Notes on nanobody variants against a Nitrosomonas PqqD family chaperone

The starting design is a 122-residue nanobody (VHH) modelled against the HPr-rel-A system PqqD family peptide chaperone from Nitrosomonas sp., or possibly one domain of it. Structures and binding effects are all computational predictions, with no experimental measurements behind them.

Target: MVEGFYPTQAHYSSFVEECWKTLNYGSLIIEEWDGEFTVFQPDAGKTHYLNEMSVQILIYIENNAPAALSTADICDYLVKKFQLQTDTAFPKQINKTLRRFDELGLVKQIS

Starting design: DVQLVESGGGSVQAGGSLRLSCAASGRTSSLIPMAWFRQAPGKEREFVVAIVLSSGRASYADSVKGRFTISVDNAKDTVYLQMNSLKPEDTAVYYCAAKGEVYRLRPSDFYWGLGTQVTVSS

Modelled complex:
Amino acid sequence: MVEGFYPTQAHYSSFVEECWKTLNYGSLIIEEWDGEFTVFQPDAGKTHYLNEMSVQILIYIENNAPAALSTADICDYLVKKFQLQTDTAFPKQINKTLRRFDELGLVKQIS
Amino acid sequence: DVQLVESGGGSVQAGGSLRLSCAASGRTSSLIPMAWFRQAPGKEREFVVAIVLSSGRASYADSVKGRFTISVDNAKDTVYLQMNSLKPEDTAVYYCAAKGEVYRLRPSDFYWGLGTQVTVSS
């Protein structure tokens, strides 16, 4: 059995209902460099080095602004966009990324 | 490739109610957020409410929470805004807005309707 190919028969933890909004309404500057990404945050004067999935999380949250998105909403989008086969650890991994983004000031948890 | 047509605007006394509709046509099946914004004369356009169509999750501006309710009829590609307990400060042109799919590295721009006037008399 290949790890990560279990069907996700969704008994989500409460953290998948945590909701997120962008702190950067159209202000982020994103550039691709040979499959890697820089994200410049003008208000903070900071540059972040992110992979594609992380960038797509930020873009999706901004695309749905001003509506907030839950971790579950973001997971569903990523699964569809990247045609992922995921396990029960995937939502936790995405939530960890979102909490890191909150620490960096890229997003804000609102519930 | 999305067109938005608002309806339901009008004049009402303070405390009254109105229901706005926004009919979408064109490519509406993708995960497009839909929203209402409003603009009073001489002021900047402000956010009122948005809904994530895939989940039905709505986000309201604080000024309208508890008074306004957004809903969706997916069969008709139509979004409704029920506005209750209207106040004179709700007077504005109300715009329906939607976004298309995310392309490349940028969020998409909003598609906008032409707007519908709401006037609340004191």

Numbering runs sequentially along each chain rather than by an antibody scheme. Target residues are labelled as such; all others are the nanobody's.

Framework residues Phe37 and Phe47 rest against target Pro66, in a loop that CDR2 follows through Ala50, Val52 and Ser59. Arg57, also in CDR2, forms salt bridges with target Glu17 and Asp73. CDR3 gathers around the helix bearing target Asn63, with Leu105 reaching the strand residues Ile30 and Phe37 of the target. In CDR1, Pro33 touches target Asn64. Each mutant is compared with the parent sequence, the best design up to that point.

1. Should Arg106→Tyr/Pro107→Thr be made, predicted recognition of the target deteriorates. In the parent's CDR3, Arg106 only grazes target Ile59, while Pro107 lies against target Glu62 and Asn63. The mutant has no reliable pose. Proline restricts the backbone, so its loss may loosen the loop, though the swaps cannot be separated.

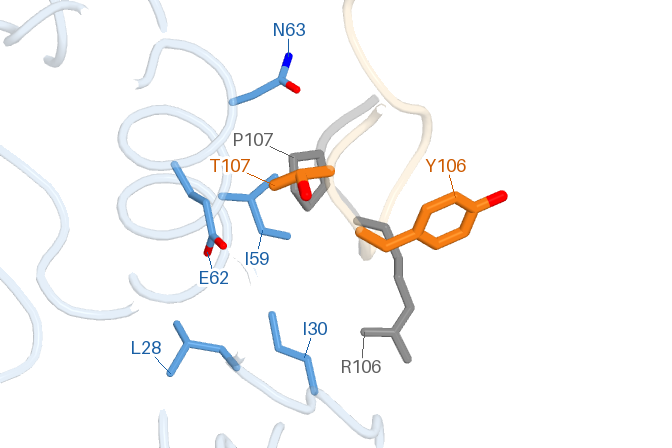
Pro107→Thr and Arg106→Tyr near target Ile59, Glu62 and Asn63, with old side chains gray, new ones orange and target residues blue. In every panel, a dashed line is a polar contact in that particular model; some don't hold up in repeat predictions, and the text doesn't count them.

2. According to the prediction, Pro33→Gln/Leu105→Phe binds about as well as the parent sequence, which stays. Gln33 replaces packing against target Asn64 with hydrogen bonds to its side chain and backbone. Phe105 keeps target Phe37 but trades target Ile30 for Gln56. Arg57 loses its salt bridge to target Glu17 and bonds to the backbone of target Val16. Gains and losses may cancel.

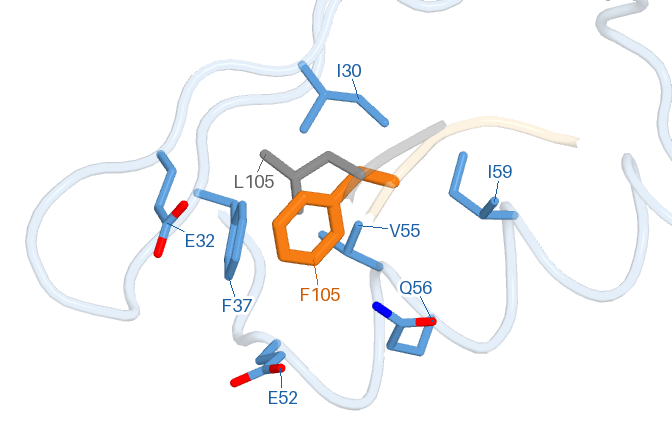
Leu105→Phe beside target Ile30, Phe37 and Gln56.

3. Against the target, Val102→Phe/Phe110→Leu is predicted to perform far worse than the parent sequence. Val102 in CDR3 sits against target Ile59, Tyr60 and Asn63, whereas Phe110 only brushes target Ala65 and Pro66. No dependable placement emerges. A phenyl ring may be too bulky against the helix, although Leu110 could contribute.

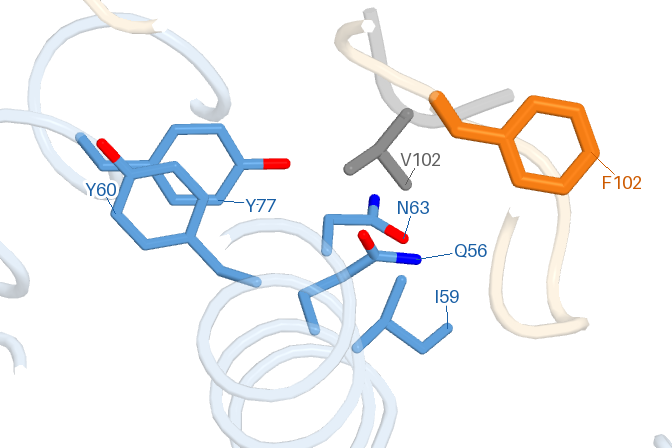
Val102→Phe beside target Ile59, Tyr60 and Asn63.

4. Bottom line on Pro33→Gln/Arg57→Leu: much poorer predicted binding. The model cannot settle on a pose. Leucine can reproduce neither the salt bridges of Arg57 to target Glu17 and Asp73 nor its hydrogen bond to target Ser70. Since Gln33 is tolerated in mutant 2, suspicion falls mainly on the missing arginine.

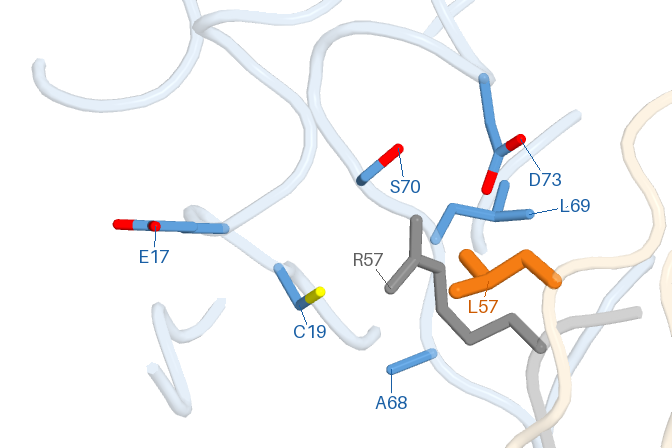
Arg57→Leu among target Glu17, Cys19, Ser70 and Asp73.

5. With Ile32→Leu/Val102→Ser, recognition of the target is expected to improve, and this becomes the parent sequence. Ile32 in CDR1 has no lasting contact, but Leu32 packs against target Asn63. Ser102 gives up valine's packing and only skims target Ile59 and Asn63. Ala50 and Phe110 settle onto target Pro66, while Lys99, Gly100 and Pro107 lose interactions with target Asn63. The smaller side chain may let the nanobody reseat, but neither swap is isolated.

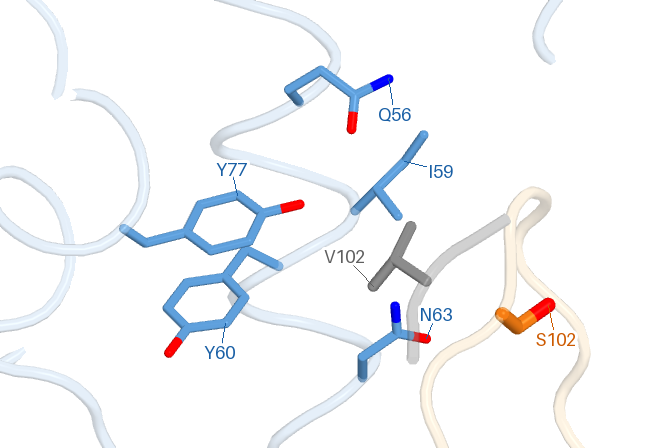
Val102→Ser beside target Ile59, Tyr60 and Asn63.

6. The prediction has Ser55→Asn/Arg57→Tyr binding far worse than the parent sequence. Both positions are in CDR2, where Ser55 lightly touches target Asp73 and Arg57 pairs with it. The mutant's position on the target is uncertain. Tyrosine can donate a hydrogen bond but brings no positive charge, which plausibly matters at this acidic patch.

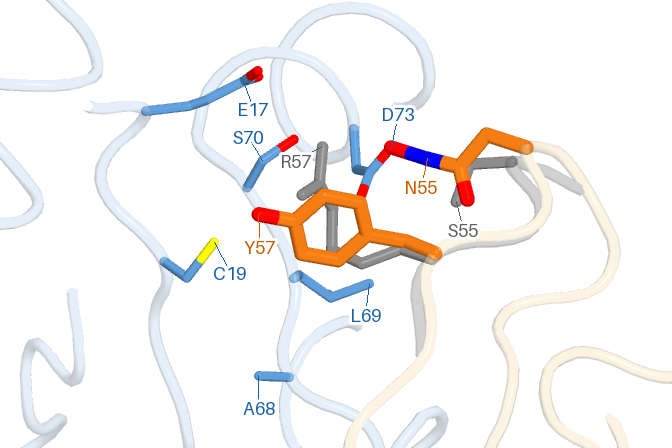
Arg57→Tyr and Ser55→Asn near target Glu17, Ser70 and Asp73.

7. Against the target, Arg57→Asn/Lys99→Tyr fares far worse than the parent sequence in the model. Lys99 in CDR3 now donates a hydrogen bond to the backbone of target Glu62 and leans on target Asn63. The mutant, which finds no convincing pose, gives up this amine along with the arginine. Asparagine is neutral and probably too short to span target Glu17 and Asp73.

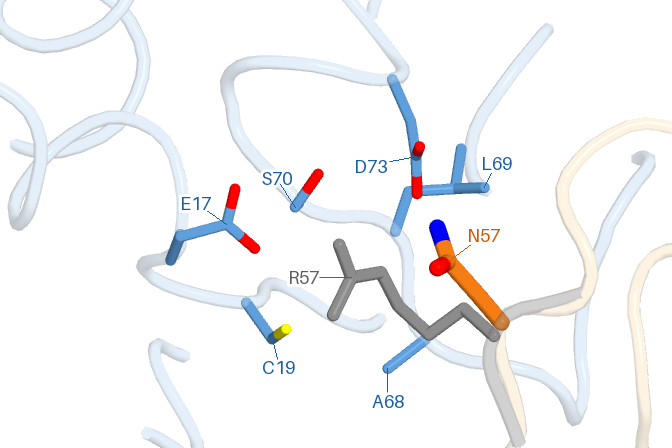
Arg57→Asn near target Glu17 and Asp73, with the mutant laid onto the earlier design's pose.

8. Bottom line on Ile51→Trp/Phe110→Tyr: a large drop in predicted binding. Ile51 in CDR2 scarcely reaches target Ala67, and Phe110 in CDR3 rests on target Pro66. No reliable complex results. Position 51 usually faces a nanobody's core, where tryptophan could distort CDR2; alternatively, the added hydroxyl at 110 may fit poorly.

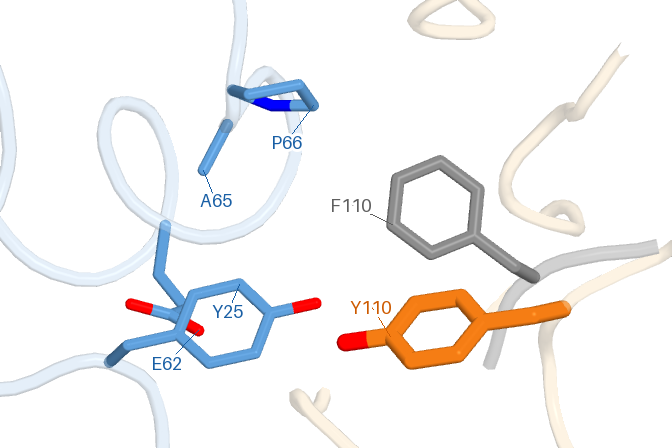
Phe110→Tyr near target Ala65 and Pro66, with the mutant laid onto the earlier design's pose.

9. Should Arg104→Val/Phe110→Glu be made, modelled recognition deteriorates. Arg104 in CDR3 has no persistent contact in this parent, and Val104 gains packing against target Phe37, Gln56 and Ile59. Glu110, however, loses hold of target Pro66. A carboxylate is a poor partner for a proline ring, and that loss may outweigh the new packing.

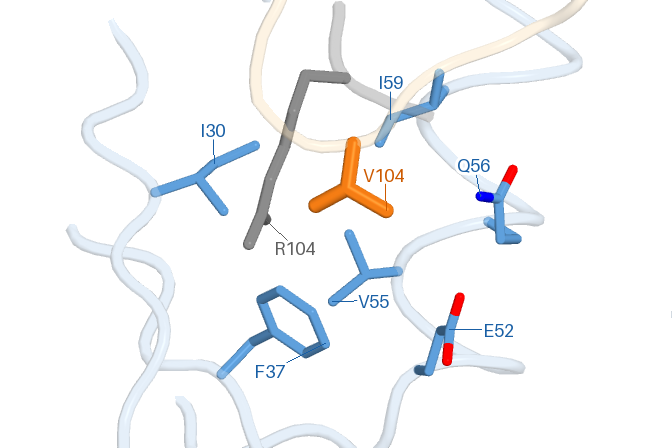
Arg104→Val near target Phe37, Gln56 and Ile59, with the old binder laid onto the new pose.

10. According to the prediction, Ser30→Gly/Arg104→Tyr binds better than the parent sequence, and both swaps are kept. Tyr104 forms a hydrogen bond to target Glu32, on a strand the arginine does not steadily engage. Its rigid ring may hold the donor in place better than a flexible chain can. Position 30 in CDR1 makes no steady contact either way, though glycine could act through loop shape.

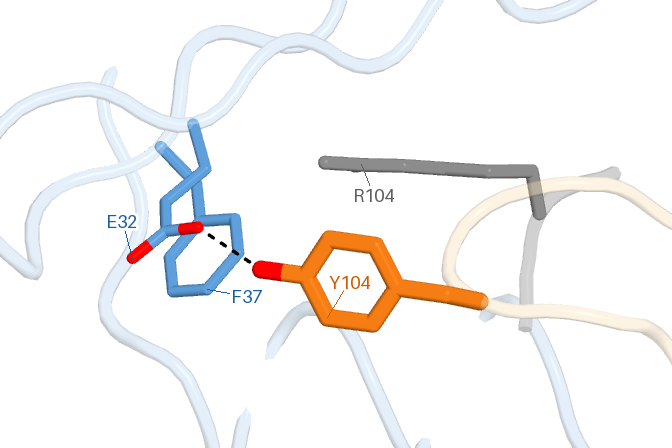
Arg104→Tyr near target Glu32 and Phe37, with the old binder laid onto the new pose.

11. Against the target, Pro33→Arg/Leu105→Phe is computed to perform far worse than the parent sequence. Pro33 here nestles against target Asn63 and Asn64, and Leu105 covers target Ile30 and Phe37. The mutant has no trustworthy pose. Phe105 is tolerated in mutant 2, so crowding by Arg33 is a reasonable guess, although the parent has changed since then.

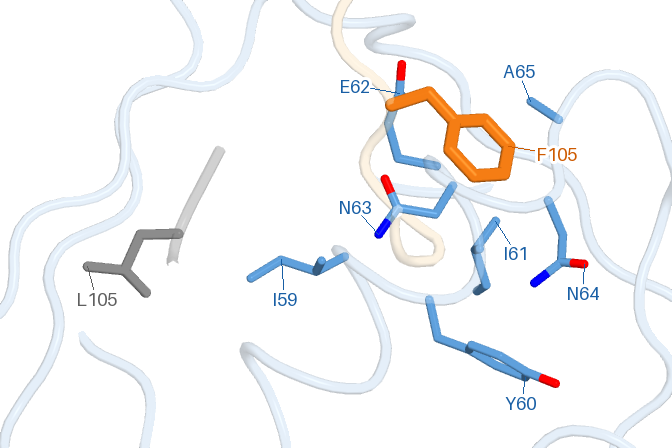
Leu105→Phe, with target Ile59 through Ala65 drawn and the mutant laid onto the earlier design's pose.

12. Bottom line on Ser55→Gly/Tyr104→Arg: much weaker predicted binding. Restoring arginine removes the tyrosine that bonds to target Glu32, and glycine removes the light touch of Ser55 on target Asp73. The pose becomes uncertain. Positive charge at 104 seems no substitute for tyrosine, but earlier parents dock with Arg104, so a more flexible CDR2 may share responsibility.

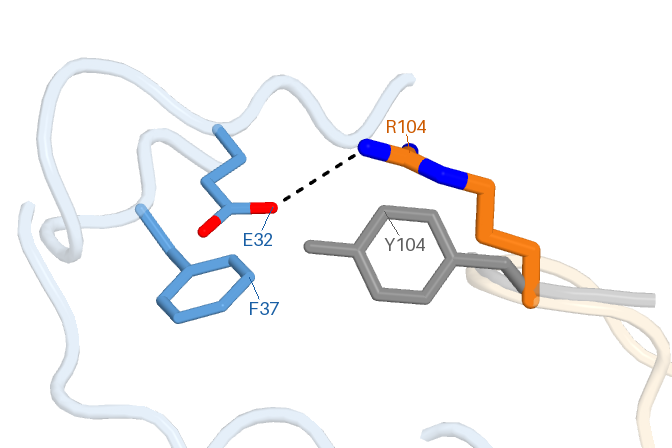
Tyr104→Arg beside target Glu32 and Phe37.

13. With Ser54→Ala/Asp109→Gln, predicted recognition improves, giving a new parent sequence. Position 54 in CDR2 only grazes target Tyr60 before and after, and position 109 in CDR3 has no steady partner in either form. The contacts do not explain the gain. Removing a negative charge near an acidic surface might help, but that is conjecture.

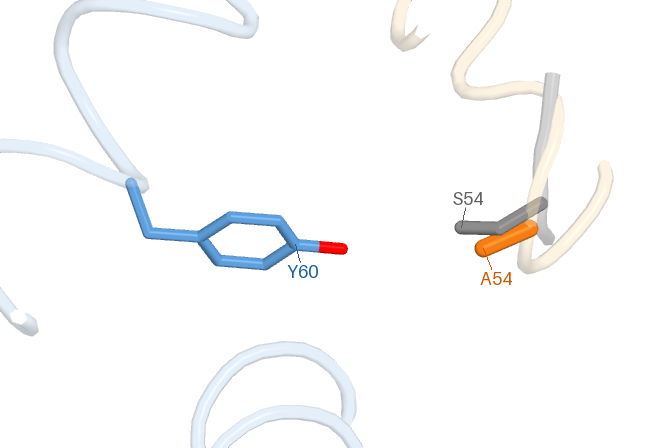
Ser54→Ala beside target Tyr60.

14. The model has Leu32→Ile/Lys99→Asn binding far worse than the parent sequence. Leu32 and Lys99 both lie against target Asn63, and the lysine hydrogen-bonds to the backbone of target Glu62 and Ala65. No clear pose survives. Asparagine probably cannot reach those carbonyls at the helix end, while isoleucine's earlier branching may alter the packing.

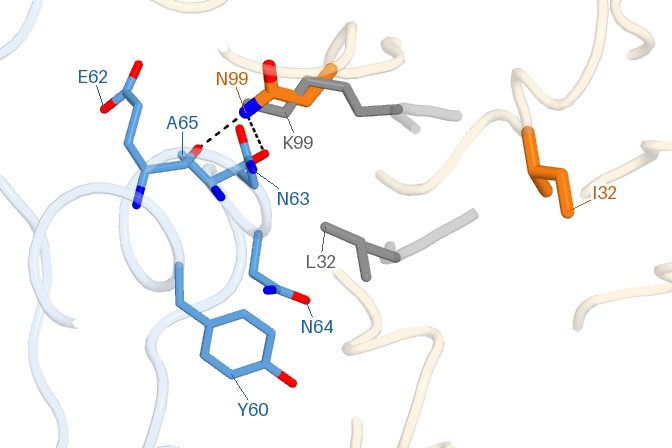
Lys99→Asn and Leu32→Ile near target Glu62, Asn63 and Ala65.

15. Against the target, Leu32→Arg/Phe110→Leu performs worse than the parent sequence in the prediction. Arg32 loses leucine's contact with target Asn63. Leu110 still meets target Pro66, now joined by Met34. Pro33 slips off target Asn64, and Arg57 exchanges its links to target Glu17 and Ser70 for a hydrogen bond to the backbone of target Ala68. The cost may come from this wider shift.

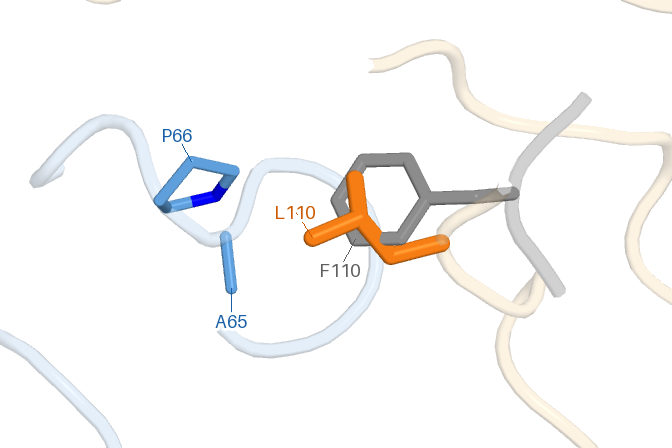
Phe110→Leu beside target Ala65 and Pro66.

16. Bottom line on Leu32→Asn/Ser102→Arg: far poorer computed binding. In this parent, Ser102 hydrogen-bonds to target Asn63 while Leu32 packs against it. The mutant cannot be placed reliably. Asparagine offers less nonpolar surface than leucine, and arginine, like phenylalanine earlier, may be too large for position 102.

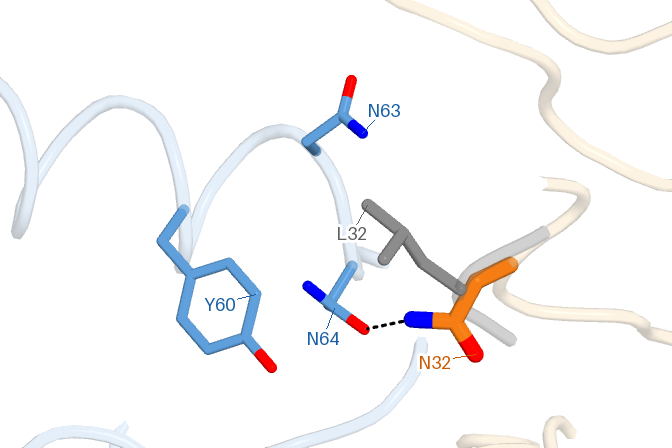
Leu32→Asn near target Tyr60, Asn63 and Asn64.

17. Should Arg57→Leu/Ser108→Ile be made, recognition is expected to deteriorate. Leu57 packs against target Leu69 and Ser70 but forfeits the salt bridges. In CDR3, Ser108 bonds to target Asn63 through both backbone and side chain, whereas Ile108 hardly reaches it. Leu105 also leaves target Phe37. Nonpolar packing apparently does not repay the lost polar bonds.

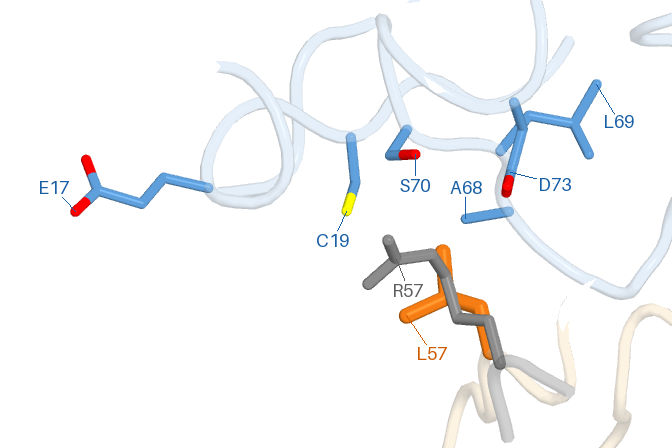
Arg57→Leu among target Glu17, Leu69, Ser70 and Asp73.

18. According to the prediction, Leu32→Ile/Arg57→Glu binds far worse than the parent sequence. Glu57 retains only a glancing contact with target Asp73, and placing a negative charge between acidic residues is likely repulsive. Ile32 packs against target Asn64 instead of Asn63. Target Asn63 gains a hydrogen bond from the Gly100 backbone and loses that from Ser102.

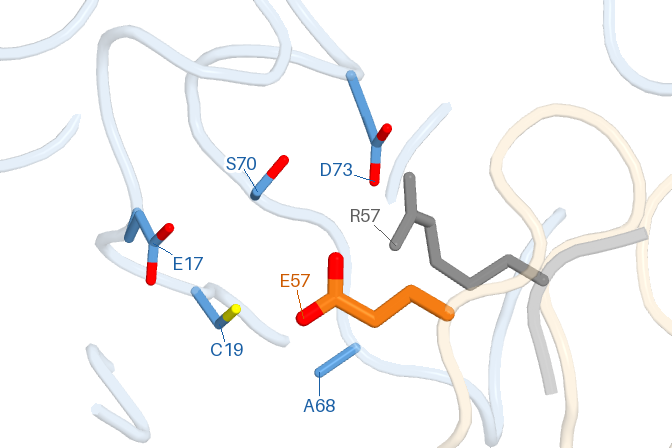
Arg57→Glu near target Glu17, Ser70 and Asp73.

19. Against the target, Val52→Pro/Leu105→Thr is predicted to fare far worse than the parent sequence. Val52 rests on target Leu69; Leu105 covers target Ile30 and Phe37 while its backbone bonds to target Tyr25. The mutant lacks a credible pose. Proline may distort CDR2, and threonine is probably too small and polar for the hydrophobic strand surface.

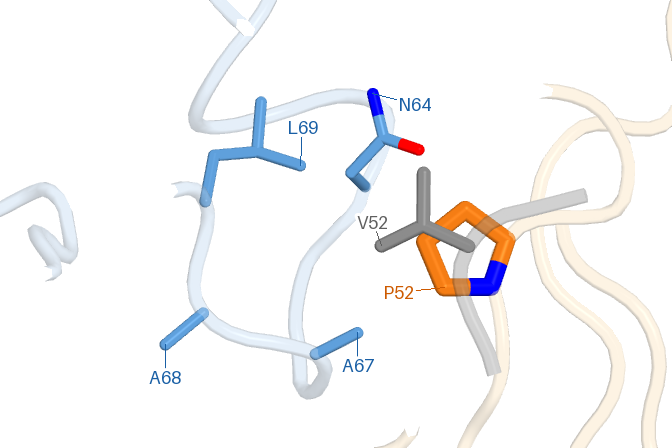
Val52→Pro near target Ala67, Ala68 and Leu69.

The best design overall is mutant 13, carrying Ser30→Gly/Ile32→Leu/Ser54→Ala/Val102→Ser/Arg104→Tyr/Asp109→Gln. It is predicted to bind far better than the start, with moderate confidence in the modelled interface.

Final design: DVQLVESGGGSVQAGGSLRLSCAASGRTSGLLPMAWFRQAPGKEREFVVAIVLASGRASYADSVKGRFTISVDNAKDTVYLQMNSLKPEDTAVYYCAAKGESYYLRPSQFYWGLGTQVTVSS

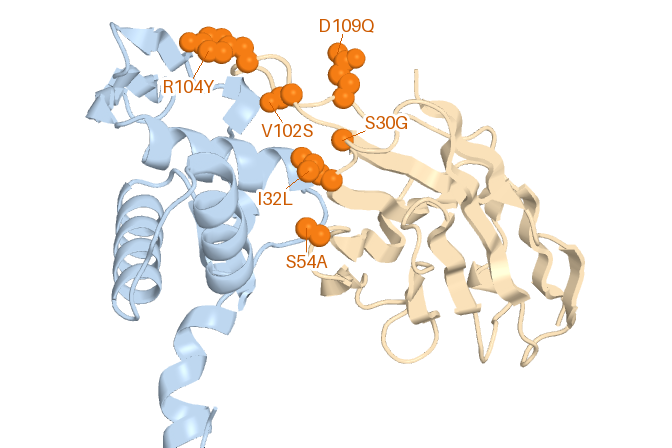
The final complex, with the target pale blue, the nanobody pale orange and side chains that differ from the start shown as orange spheres.

Because every mutant combines swaps, preferences at single positions remain inferences. The predictions most consistently favor Arg57, a long cation pairing with target Glu17 and Asp73, with Ser55 hydrogen-bonding to the latter. Around target Asn63 they favor Leu32 for packing, small hydroxyl side chains at 102 and 108, and Lys99 reaching the nearby backbone carbonyls.

Target Pro66 suits an aromatic surround of Phe37, Phe47 and Phe110, with compact Ala50 and Val52 following the loop. On the target's strands, the predictions favor a hydrophobic residue at 105, such as leucine, and Tyr104 as a donor to target Glu32. They disfavor neutral or acidic replacements at 57, bulk at 102, arginine at 32 or 33, and a negative charge at 110. Added contacts alone do not ensure better predicted binding, particularly when these anchors are given up.